The target was the cell wall assembly regulator SMI1 from Pseudonocardiaceae.

Target sequence: MTAQVSASWDRIEEWCRDNGIQHVLRPPAAPAGIAAAEAEVGHRFPADLVESLRCHDGTSTRPMNFLVPTRWTLLPLARVVEDWRRRTAQLAERQAAEVDDMGDEDDEDWSDVEEGEEDAFWGWHPAWLPIALDDTGCSLVVELREGDRLGAVGQLDPQSNPRFDGVNTYPSVAALLAYTADALHGSGTATATAENDGVHWR

Starting nanobody: EVQLVESGGGLVQPGGSLRLSCAASGGSDYYTRMGWFRQAPGKEREFVAAIYMVTGVAAYADSVKGRFTISADNSKNTAYLQMNSLKPEDTAVYYCAKKSLGEPVDWGQGTLVTVSS

Predicted structure:
Amino acid sequence: MTAQVSASWDRIEEWCRDNGIQHVLRPPAAPAGIAAAEAEVGHRFPADLVESLRCHDGTSTRPMNFLVPTRWTLLPLARVVEDWRRRTAQLAERQAAEVDDMGDEDDEDWSDVEEGEEDAFWGWHPAWLPIALDDTGCSLVVELREGDRLGAVGQLDPQSNPRFDGVNTYPSVAALLAYTADALHGSGTATATAENDGVHWR
Amino acid sequence: EVQLVESGGGLVQPGGSLRLSCAASGGSDYYTRMGWFRQAPGKEREFVAAIYMVTGVAAYADSVKGRFTISADNSKNTAYLQMNSLKPEDTAVYYCAKKSLGEPVDWGQGTLVTVSS
């Protein structure tokens, strides 16, 4: 099922090696580190994500590089979990503050949410794993809940709910990696370059 | 469409315990809380307890603090209300409710709890 993950990484490695920046690709994550991350997040990771981490634990973040076309840094698992932890704690803090106000609620207070309150957006869910980041604060997240979207990659912007269709979305991590490998080797309109010790796009 | 399946009510003596369950199917899971309200004959429906399903953050009415515990099992989309040290004044119909961001509240059909000697 995930046999193409290693093939995609081989093609990515080839490009990075040919361009003198193979050091951008981090060594594999240890199986124990992956299991610990799964335990902390509270969800098992999709098989293709696990296979990907067993090939490379994301990319170097200093200097900045944009392995995933054209603006996305694929994060090391430690950074993924750190970001997940921070966002999950922020959600719990917000909800704890809301609980302080529930003592006076009745069934009418539980009625319709006005459309304007969607702008105050509650767009974090601990079943979203933030595997990539751009320089404006947008994330690529993997859906971890059982169902039709399990393993899909969506885009989460600040102040918006995630989107799992359209640009920068993928049905799986395996698809994201295949797309990345194809783009590095000339597919599409952007051209990958090795600049400042990292992957960039023109 | 959202469906709430409630269970666990009944007749119990003062000081006894009951556990209510409420399983949800359908609907959004964004910013979801589930909880219970109760209504005794001749009285207004009142808040009992609620829990944010994903984080486990919970709230309780003063009248039940220390005696009732609400919990969540996200794998089953189910909330539980463990009711201990029951008193005659806890006698009511207990209604499960689910509220998710951007959706109207969904109500269960109600579960009768009777506490009498």
């Amino acid at each position: 099922m995930t046999a193409q993950v290693s093939a995609s990484w081989d093609r990515i490695e080839e490009w990075c090696r040919d361009n003198g920046i193979q050091h951008v690709l981090r060594p594999p994550a240890a199986p124990a580190g992956i299991a610990a991350a799964e335990a902390e997040v509270g969800h098992r990771f999709p098989a293709d994500l696990v296979e990907s981490l067993r090939c490379h634990d994301g990319t170097s973040t200093r200097p900045m590089n944009f392995l995933v076309p054209t603006r996305w840094t694929l994060l090391p698992l430690a950074r993924v979990v750190e970001d997940w932890r921070r966002r999950t704690a922020q959600l719990a803090e917000r909800q704890a503050a809301e609980v302080d106000d529930m003592g006076d609620e009745d069934d009418e207070d539980w009625s319709d949410v006005e459309e304007g309150e969607e702008d105050a957006f509650w767009g974090w869910h601990p079943a979203w794993l933030p595997i990539a980041l751009d320089d404006t604060g947008c994330s690529l997240v993997v859906e971890l809940r059982e169902g039709d979207r399990l393993g899909a990659v969506g885009q989460l912007d600040p102040q918006s709910n995630p989107r799992f269709d359209g640009v920068n979305t993928y049905p799986s991590v395996a698809a994201l990696l295949a797309y990345t490998a194809d783009a590095l080797h000339g597919s599409g309109t952007a051209t990958a370059t090795a600049e400042n010790d990292g992957v960039h796009w023109r | 469409e959202v469906q709430l399946v409630e269970s666990g009510g009944g007749l119990v003596q003062p000081g006894g315990s009951l556990r209510l369950s409420c399983a949800a199917s359908g609907g959004s899971d964004y910013y979801t809380r589930m909880g219970w309200f109760r209504q005794a004959p001749g009285k207004e429906r009142e808040f009992v307890a609620a829990i944010y399903m994903v984080t486990g953050v919970a709230a309780y009415a003063d009248s039940v603090k220390g005696r009732f515990t609400i919990s969540a099992d996200n794998s089953k989309n189910t909330a539980y209300l463990q009711m201990n040290s029951l008193k005659p004044e806890d006698t009511a119909v207990y209604y499960c409710a689910k509220k998710s961001l951007g959706e109207p509240v969904d109500w269960g059909q109600g579960t009768l709890v009777t506490v009498s000697s």

All structures and binding effects here were computed rather than measured, and could be mistaken.

The first design changed tyrosine 30 to glycine and tyrosine 31 to tryptophan in CDR1, and glycine 102 to lysine in CDR3 (numbered sequentially, not by an antibody scheme). The binder's Tyr30 had rested on target Trp128, its Tyr31 on Leu91, Arg94, Gln95, Glu98 and Trp122, and its Gly102 had grazed Val113. What the three mutations produced was tighter predicted binding, and they were kept. In a shifted pose, the Gly30 backbone hydrogen-bonded to target Gln95 and Trp124. Trp31 lay against target Leu91, Arg94, Gln95 and Phe121 and bonded to the Trp122 backbone, while Lys102 reached the backbone of target Gln159. Glycine may have let the loop settle closer, though no single mutation can be credited.

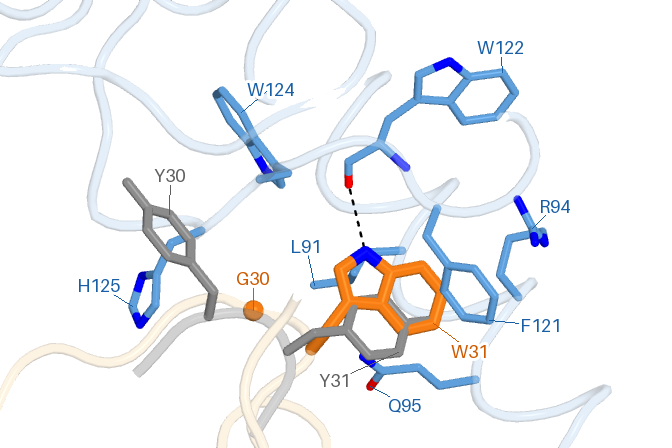
Tyrosine 30 to glycine and tyrosine 31 to tryptophan near target Gln95, Phe121 and Trp124, with old side chains gray, new ones orange and target residues blue. Here and below, any dashes link polar atoms that lie close in one sampled model; a bond that most other predictions lack is treated as absent in the text.

Next came leucine 101 to lysine, at a CDR3 position touching target Glu114 and Phe121. The substitution was about neutral for predicted affinity and was not kept. The lysine met target Asp119 instead, and some CDR1 hydrogen bonds disappeared, so a favorable charge pairing may merely have offset the losses.

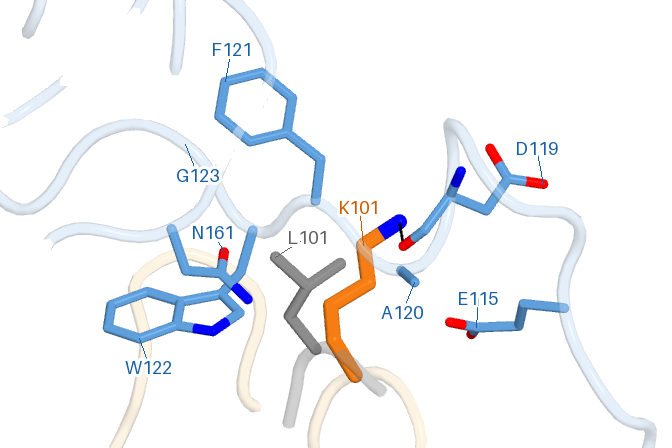
Leucine 101 to lysine near target Asp119 and Phe121.

In CDR2, valine 54 to alanine was paired with valine 57 to leucine. Val54 had touched target His125 and Pro126, and Val57 the target's helical Gln95, Ala96 and Val99. With the best design so far as the baseline, the pair left predicted affinity roughly level, and both valines stayed. Alanine retained its partners while leucine lost target Val99, suggesting some tolerance for different aliphatic side chains here.

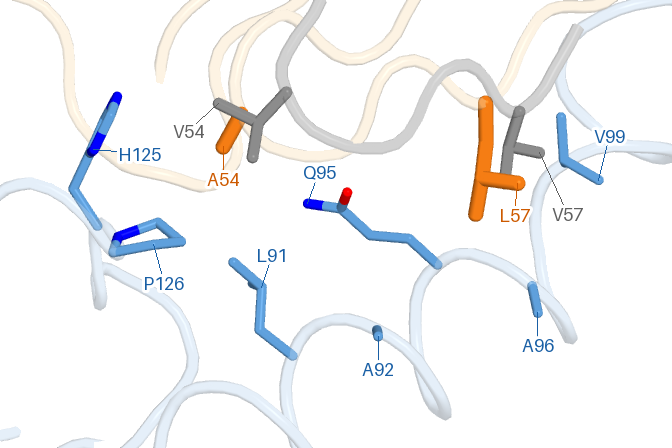
Valine 54 to alanine and valine 57 to leucine near target His125, Pro126, Gln95 and Ala96.

Glycine 30 to arginine and valine 57 to serine altered the residue whose backbone bonded to target Gln95 and Trp124, and the valine on the target helix. Together they were expected to weaken binding greatly. Arg30 kept the bond to target Gln95 and added bonds to Trp122 and Asn161, but lost the one to Trp124, while Ser57 no longer reached target Ala96. Crowding in CDR1, lost hydrophobic cover on the helix, or both could have outweighed the new bonds.

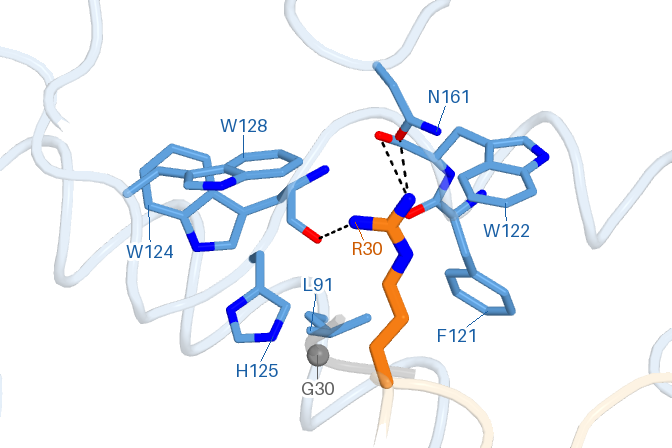
Glycine 30 to arginine near target Trp122, Trp124 and Asn161.

Another design combined aspartate 29 to asparagine, alanine 50 to arginine and lysine 99 to glycine, one in each CDR. Asp29 had hydrogen-bonded to target Asn161. Ala50 and Lys99 had flanked target Trp110, the lysine also forming a salt bridge with target Glu114. What this produced was far weaker predicted binding, with no reliable model of the complex. Arginine may have been too bulky beside the tryptophan, and glycine offered neither packing nor charge.

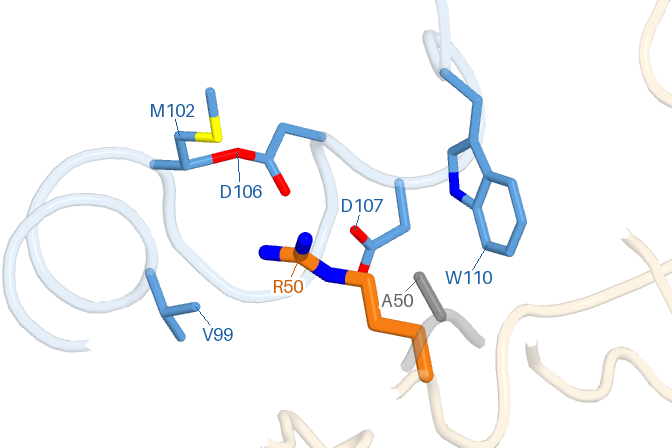
Alanine 50 to arginine near target Met102 and Trp110.

Aspartate 29 to leucine, alanine 58 to serine and lysine 99 to arginine revisited the contacts with target Asn161, Trp110 and Glu114, along with a CDR2 residue that only brushed target Val99. These substitutions sharply reduced predicted affinity. The binder could not be placed with confidence, so contacts offer no explanation, but preserving the positive charge at position 99 was not enough in this combination.

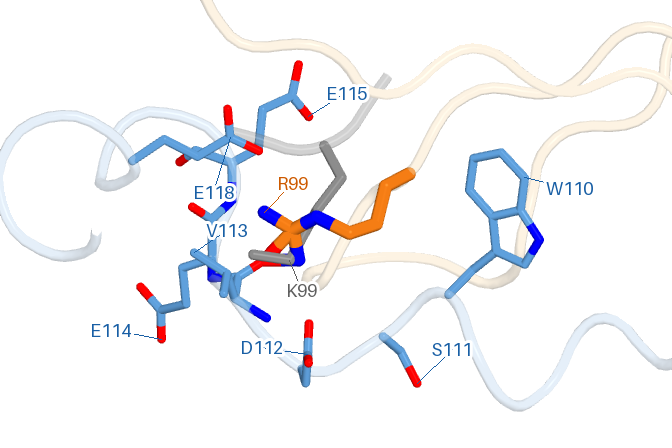
Lysine 99 to arginine near target Trp110 and Glu114.

Aspartate 29 to glutamate and lysine 99 to leucine again replaced the partners of target Asn161, Trp110 and Glu114. Relative to the best design so far, they lowered predicted affinity steeply. No dependable pose emerged. Leucine cannot form a salt bridge, but every design that changed Lys99 also changed Asp29, so the two effects could not be separated.

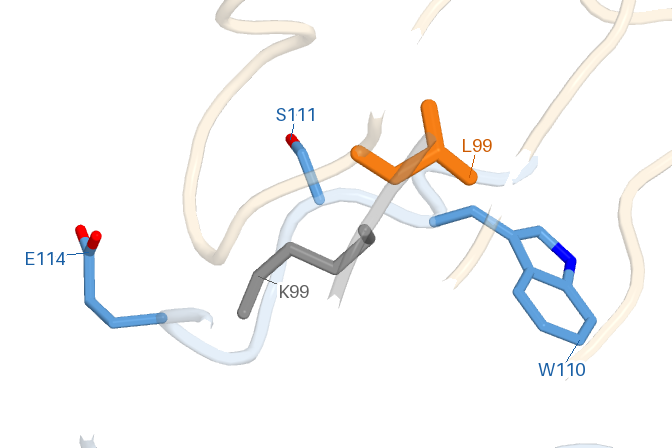
Lysine 99 to leucine near target Trp110, Ser111 and Glu114.

Glycine 30 to tyrosine came with tryptophan 31 to asparagine, where the glycine had bonded to target Gln95 and Trp124 and the indole had covered target Leu91, Arg94, Gln95 and Phe121. The pair was expected to weaken binding. Tyr30 returned to target Trp128 and gave up both backbone bonds, while Asn31 made only a hydrogen bond to target Gln95. The tyrosine's packing probably could not repay those losses.

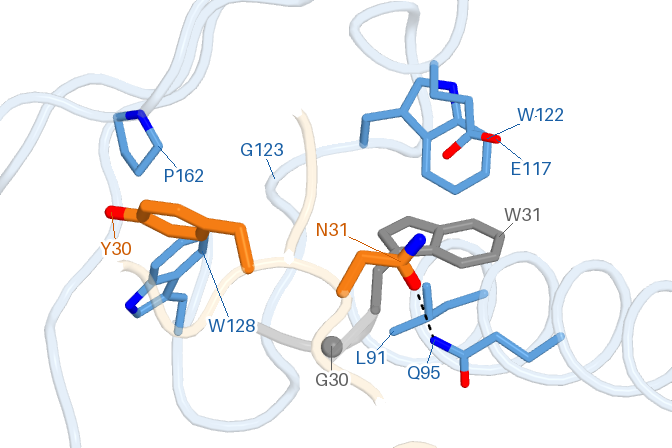
Glycine 30 to tyrosine and tryptophan 31 to asparagine near target Gln95, Gly123 and Trp128.

The next design changed tryptophan 31 to threonine, tyrosine 52 to methionine and lysine 102 to threonine. Trp31 had lain on the target helix, Tyr52 in CDR2 had touched target Gln95 and Met102 and hydrogen-bonded to Glu98, and Lys102 had bonded to target Gln159. The result was much weaker computed binding. No trustworthy pose was found, plausibly because two aromatic contacts with the helix went at once.

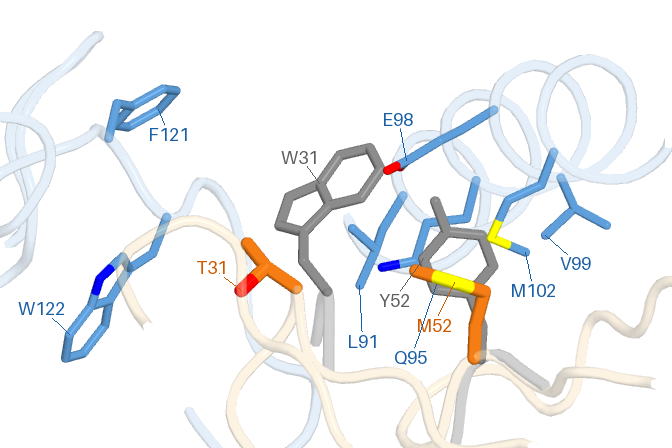
Tryptophan 31 to threonine and tyrosine 52 to methionine near target Leu91, Gln95 and Glu98.

Tyrosine 52 to leucine and leucine 101 to isoleucine replaced the ring beside target Gln95, Glu98 and Met102 and the side chain against target Glu114 and Phe121. The substitutions greatly reduced modelled affinity. The binder's placement became uncertain. Losing the ring and hydroxyl was the larger chemical change, although isoleucine's different branching could also have mattered.

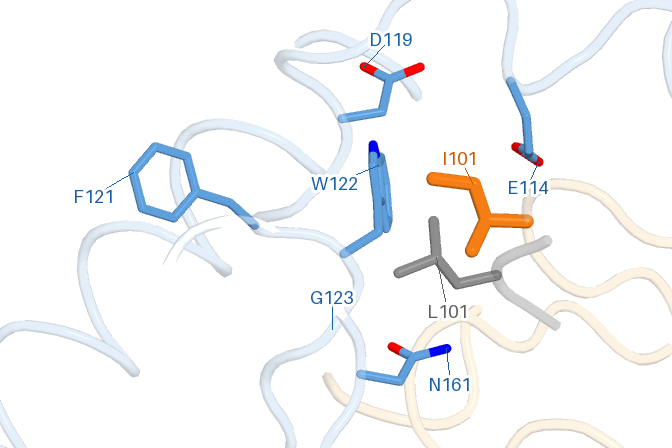
Leucine 101 to isoleucine near target Glu114 and Phe121.

Tyrosine 52 to methionine was then made alone, at the same contact with target Gln95, Glu98 and Met102. Against the best design so far, it lowered predicted affinity drastically. Again there was no credible pose. A flexible hydrophobic chain apparently could not stand in for a rigid, hydrogen-bonding ring, and losing Tyr52 may have been enough to explain the previous two designs.

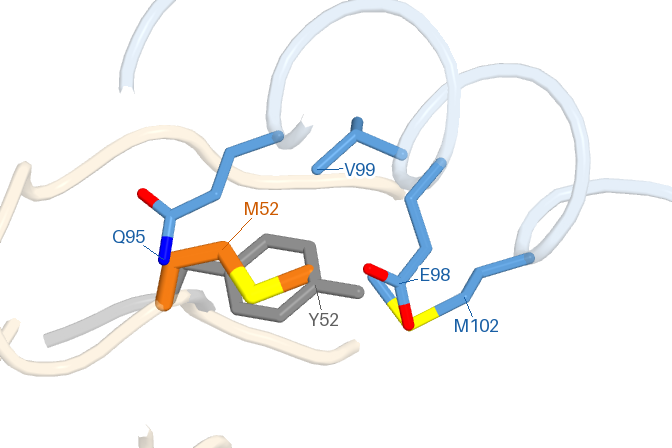
Tyrosine 52 to methionine near target Gln95, Glu98, Val99 and Met102.

Glycine 30 to threonine, tryptophan 31 to histidine and isoleucine 51 to proline changed the CDR1 pair beside target Gln95 and a CDR2 residue that skimmed target Met102. They were expected to weaken binding severely. Without a reliable pose the cause was unclear: proline could have distorted the backbone next to the binder's Tyr52, or the CDR1 mutations could have spoiled that loop's fit.

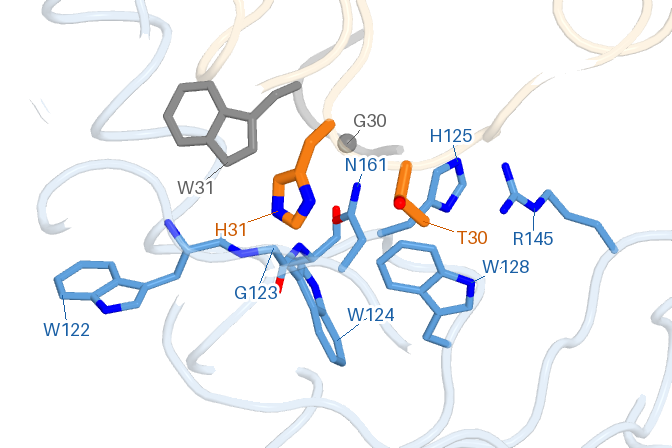
Glycine 30 to threonine and tryptophan 31 to histidine, laid onto the earlier design's pose, near target Trp122, Trp124 and Trp128.

Threonine 55 to phenylalanine replaced a CDR2 residue that touched target Ala92 and hydrogen-bonded to Gln95. What it produced was tighter predicted binding, making this the best design so far. The ring spread across Thr88, Leu91 and Ala92 on the target helix. Covering that largely nonpolar patch was probably worth more than a hydrogen bond that had to compete with water.

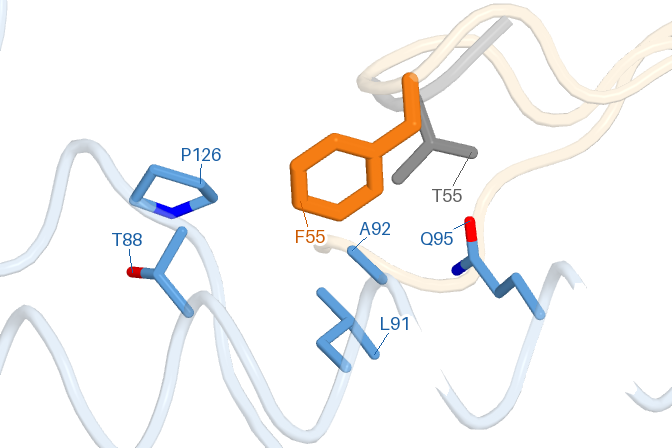
Threonine 55 to phenylalanine near target Thr88, Leu91 and Ala92.

On that background came alanine 50 to methionine and valine 57 to isoleucine. Ala50 was by then touching target Met102 and Trp110, and Val57 only target Val99. The substitutions enhanced predicted affinity, and both were carried forward. Met50 lay against target Trp110, while Ile57 spanned target Gln95, Ala96 and Val99. The larger hydrophobic side chains likely filled the interface better, even though the binder's Asp62 came close to the like-charged target Asp104. Neither mutation was tested alone.

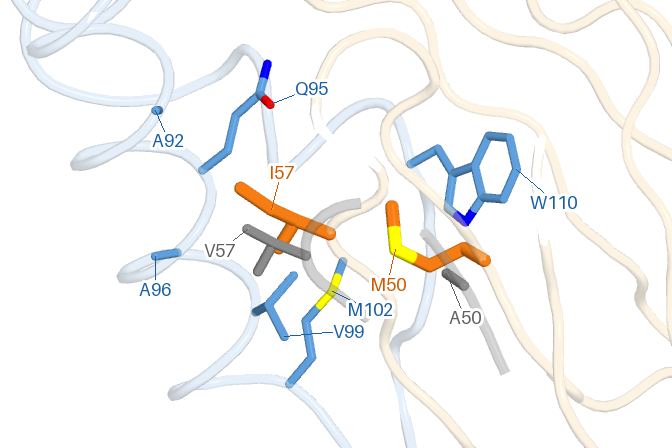
Alanine 50 to methionine and valine 57 to isoleucine near target Ala96, Val99 and Trp110.

Glycine 30 to asparagine and tryptophan 31 to glutamate returned to the backbone bonds with target Gln95 and Trp124 and the indole between the target's helix and Phe121. Compared with the best design so far, they lowered predicted affinity. Asn30 hydrogen-bonded to target Trp124 and Asn161, and Glu31 formed a salt bridge with target Arg94, but the pair lost contact with target Gln95 and Phe121. Polar groups are costly to strip of water, which may be why the new bonds fell short.

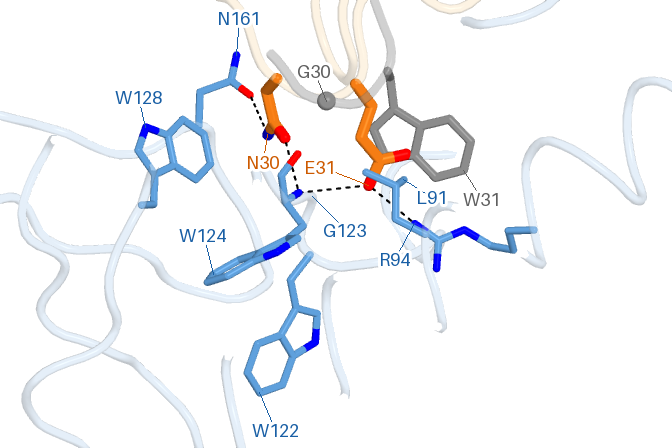
Glycine 30 to asparagine and tryptophan 31 to glutamate near target Arg94, Trp124 and Asn161.

Phenylalanine 55 to threonine and lysine 102 to glycine restored two starting residues. The ring had covered target Thr88, Leu91 and Ala92, while the lysine now hardly reached target Gln159. The reversions were expected to weaken binding. Thr55 regained its bond to target Gln95 but lost Thr88, and Gly102 made no lasting contact. This agreed with the earlier gain from phenylalanine alone, though the lysine may have contributed.

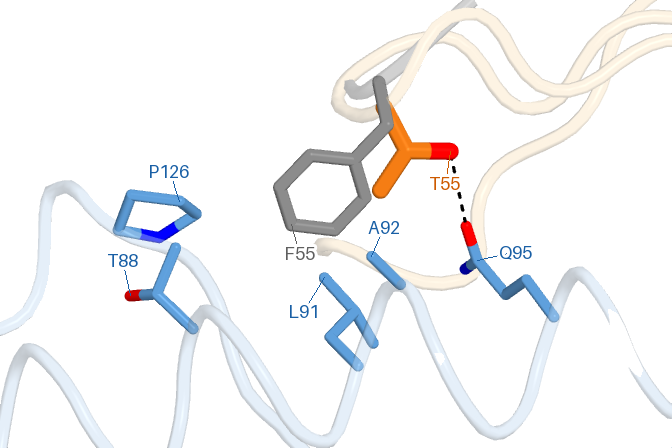
Phenylalanine 55 to threonine near target Thr88, Ala92 and Gln95.

Serine 100 to aspartate changed a CDR3 residue with no consistent partner on the target. What it produced was essentially unaltered predicted binding, and the serine stayed. Aspartate found no partner either, which probably explains why the added charge mattered so little.

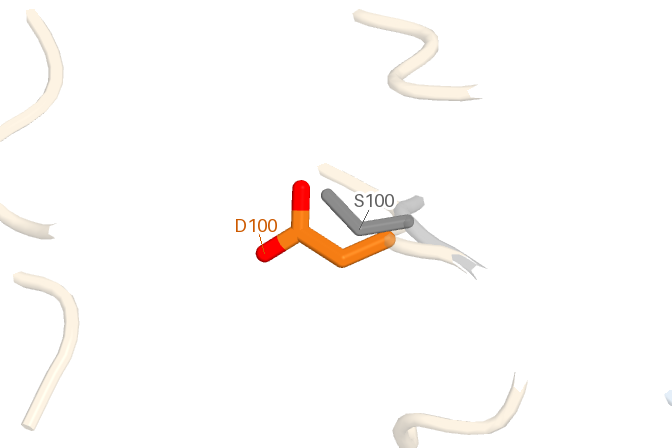
Serine 100 to aspartate, with no target residue close enough to be drawn.

Arginine 33 to phenylalanine replaced a CDR1 side chain that lay against target Trp110 and hydrogen-bonded to its backbone. The substitution strongly reduced predicted affinity. Phenylalanine still touched target Trp110 and added Val113, but the hydrogen bond was gone and the binder's Leu101 left target Phe121. This site seemed to need arginine's hydrogen bond, or its charge beside an acidic stretch of the target, more than extra nonpolar surface.

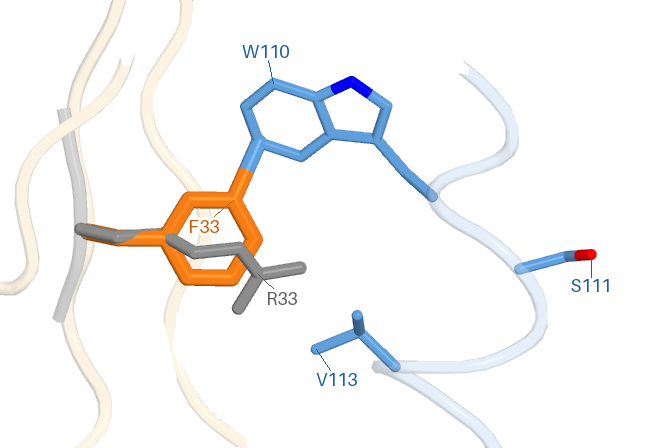
Arginine 33 to phenylalanine near target Trp110, Ser111 and Val113.

The best design overall carried Gly30, Trp31, Met50, Phe55, Ile57 and Lys102. It was predicted to bind far better than the starting nanobody, with a confidently modelled interface.

Final sequence: EVQLVESGGGLVQPGGSLRLSCAASGGSDGWTRMGWFRQAPGKEREFVAMIYMVFGIAAYADSVKGRFTISADNSKNTAYLQMNSLKPEDTAVYYCAKKSLKEPVDWGQGTLVTVSS

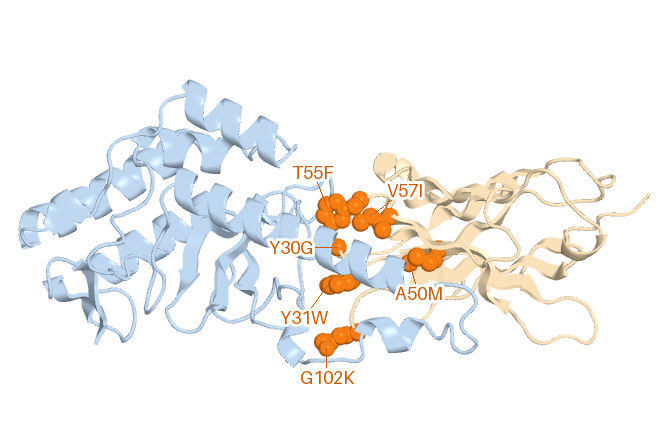
The final complex, with the target pale blue, the binder pale orange and side chains that differ from the start as orange spheres.

The predictions favored a binder that covered the target helix from Thr88 to Val99 with aromatic and aliphatic side chains: Trp31, Tyr52, Phe55 and Ile57. The evidence was cleanest for Tyr52 and Phe55, where single mutations isolated the effect. They also favored glycine at binder position 30, with its backbone bonded to target Gln95 and Trp124, although that position never changed alone. A second anchor was target Trp110, surrounded by the binder's Arg33, Phe37, Met50, Ala97 and Lys99, a mix of hydrophobic packing and positive charge. Binder positions 54, 100 and 101 each tolerated a substitution.

The predictions argued against replacing the binder's Arg33 or Tyr52 with purely hydrophobic residues, changing its Asp29 and Lys99 together, or enlarging Gly30 while trading Trp31 for a smaller polar residue. Along the target helix, new hydrogen bonds and even a salt bridge did not make up for lost aromatic packing in the computed binding.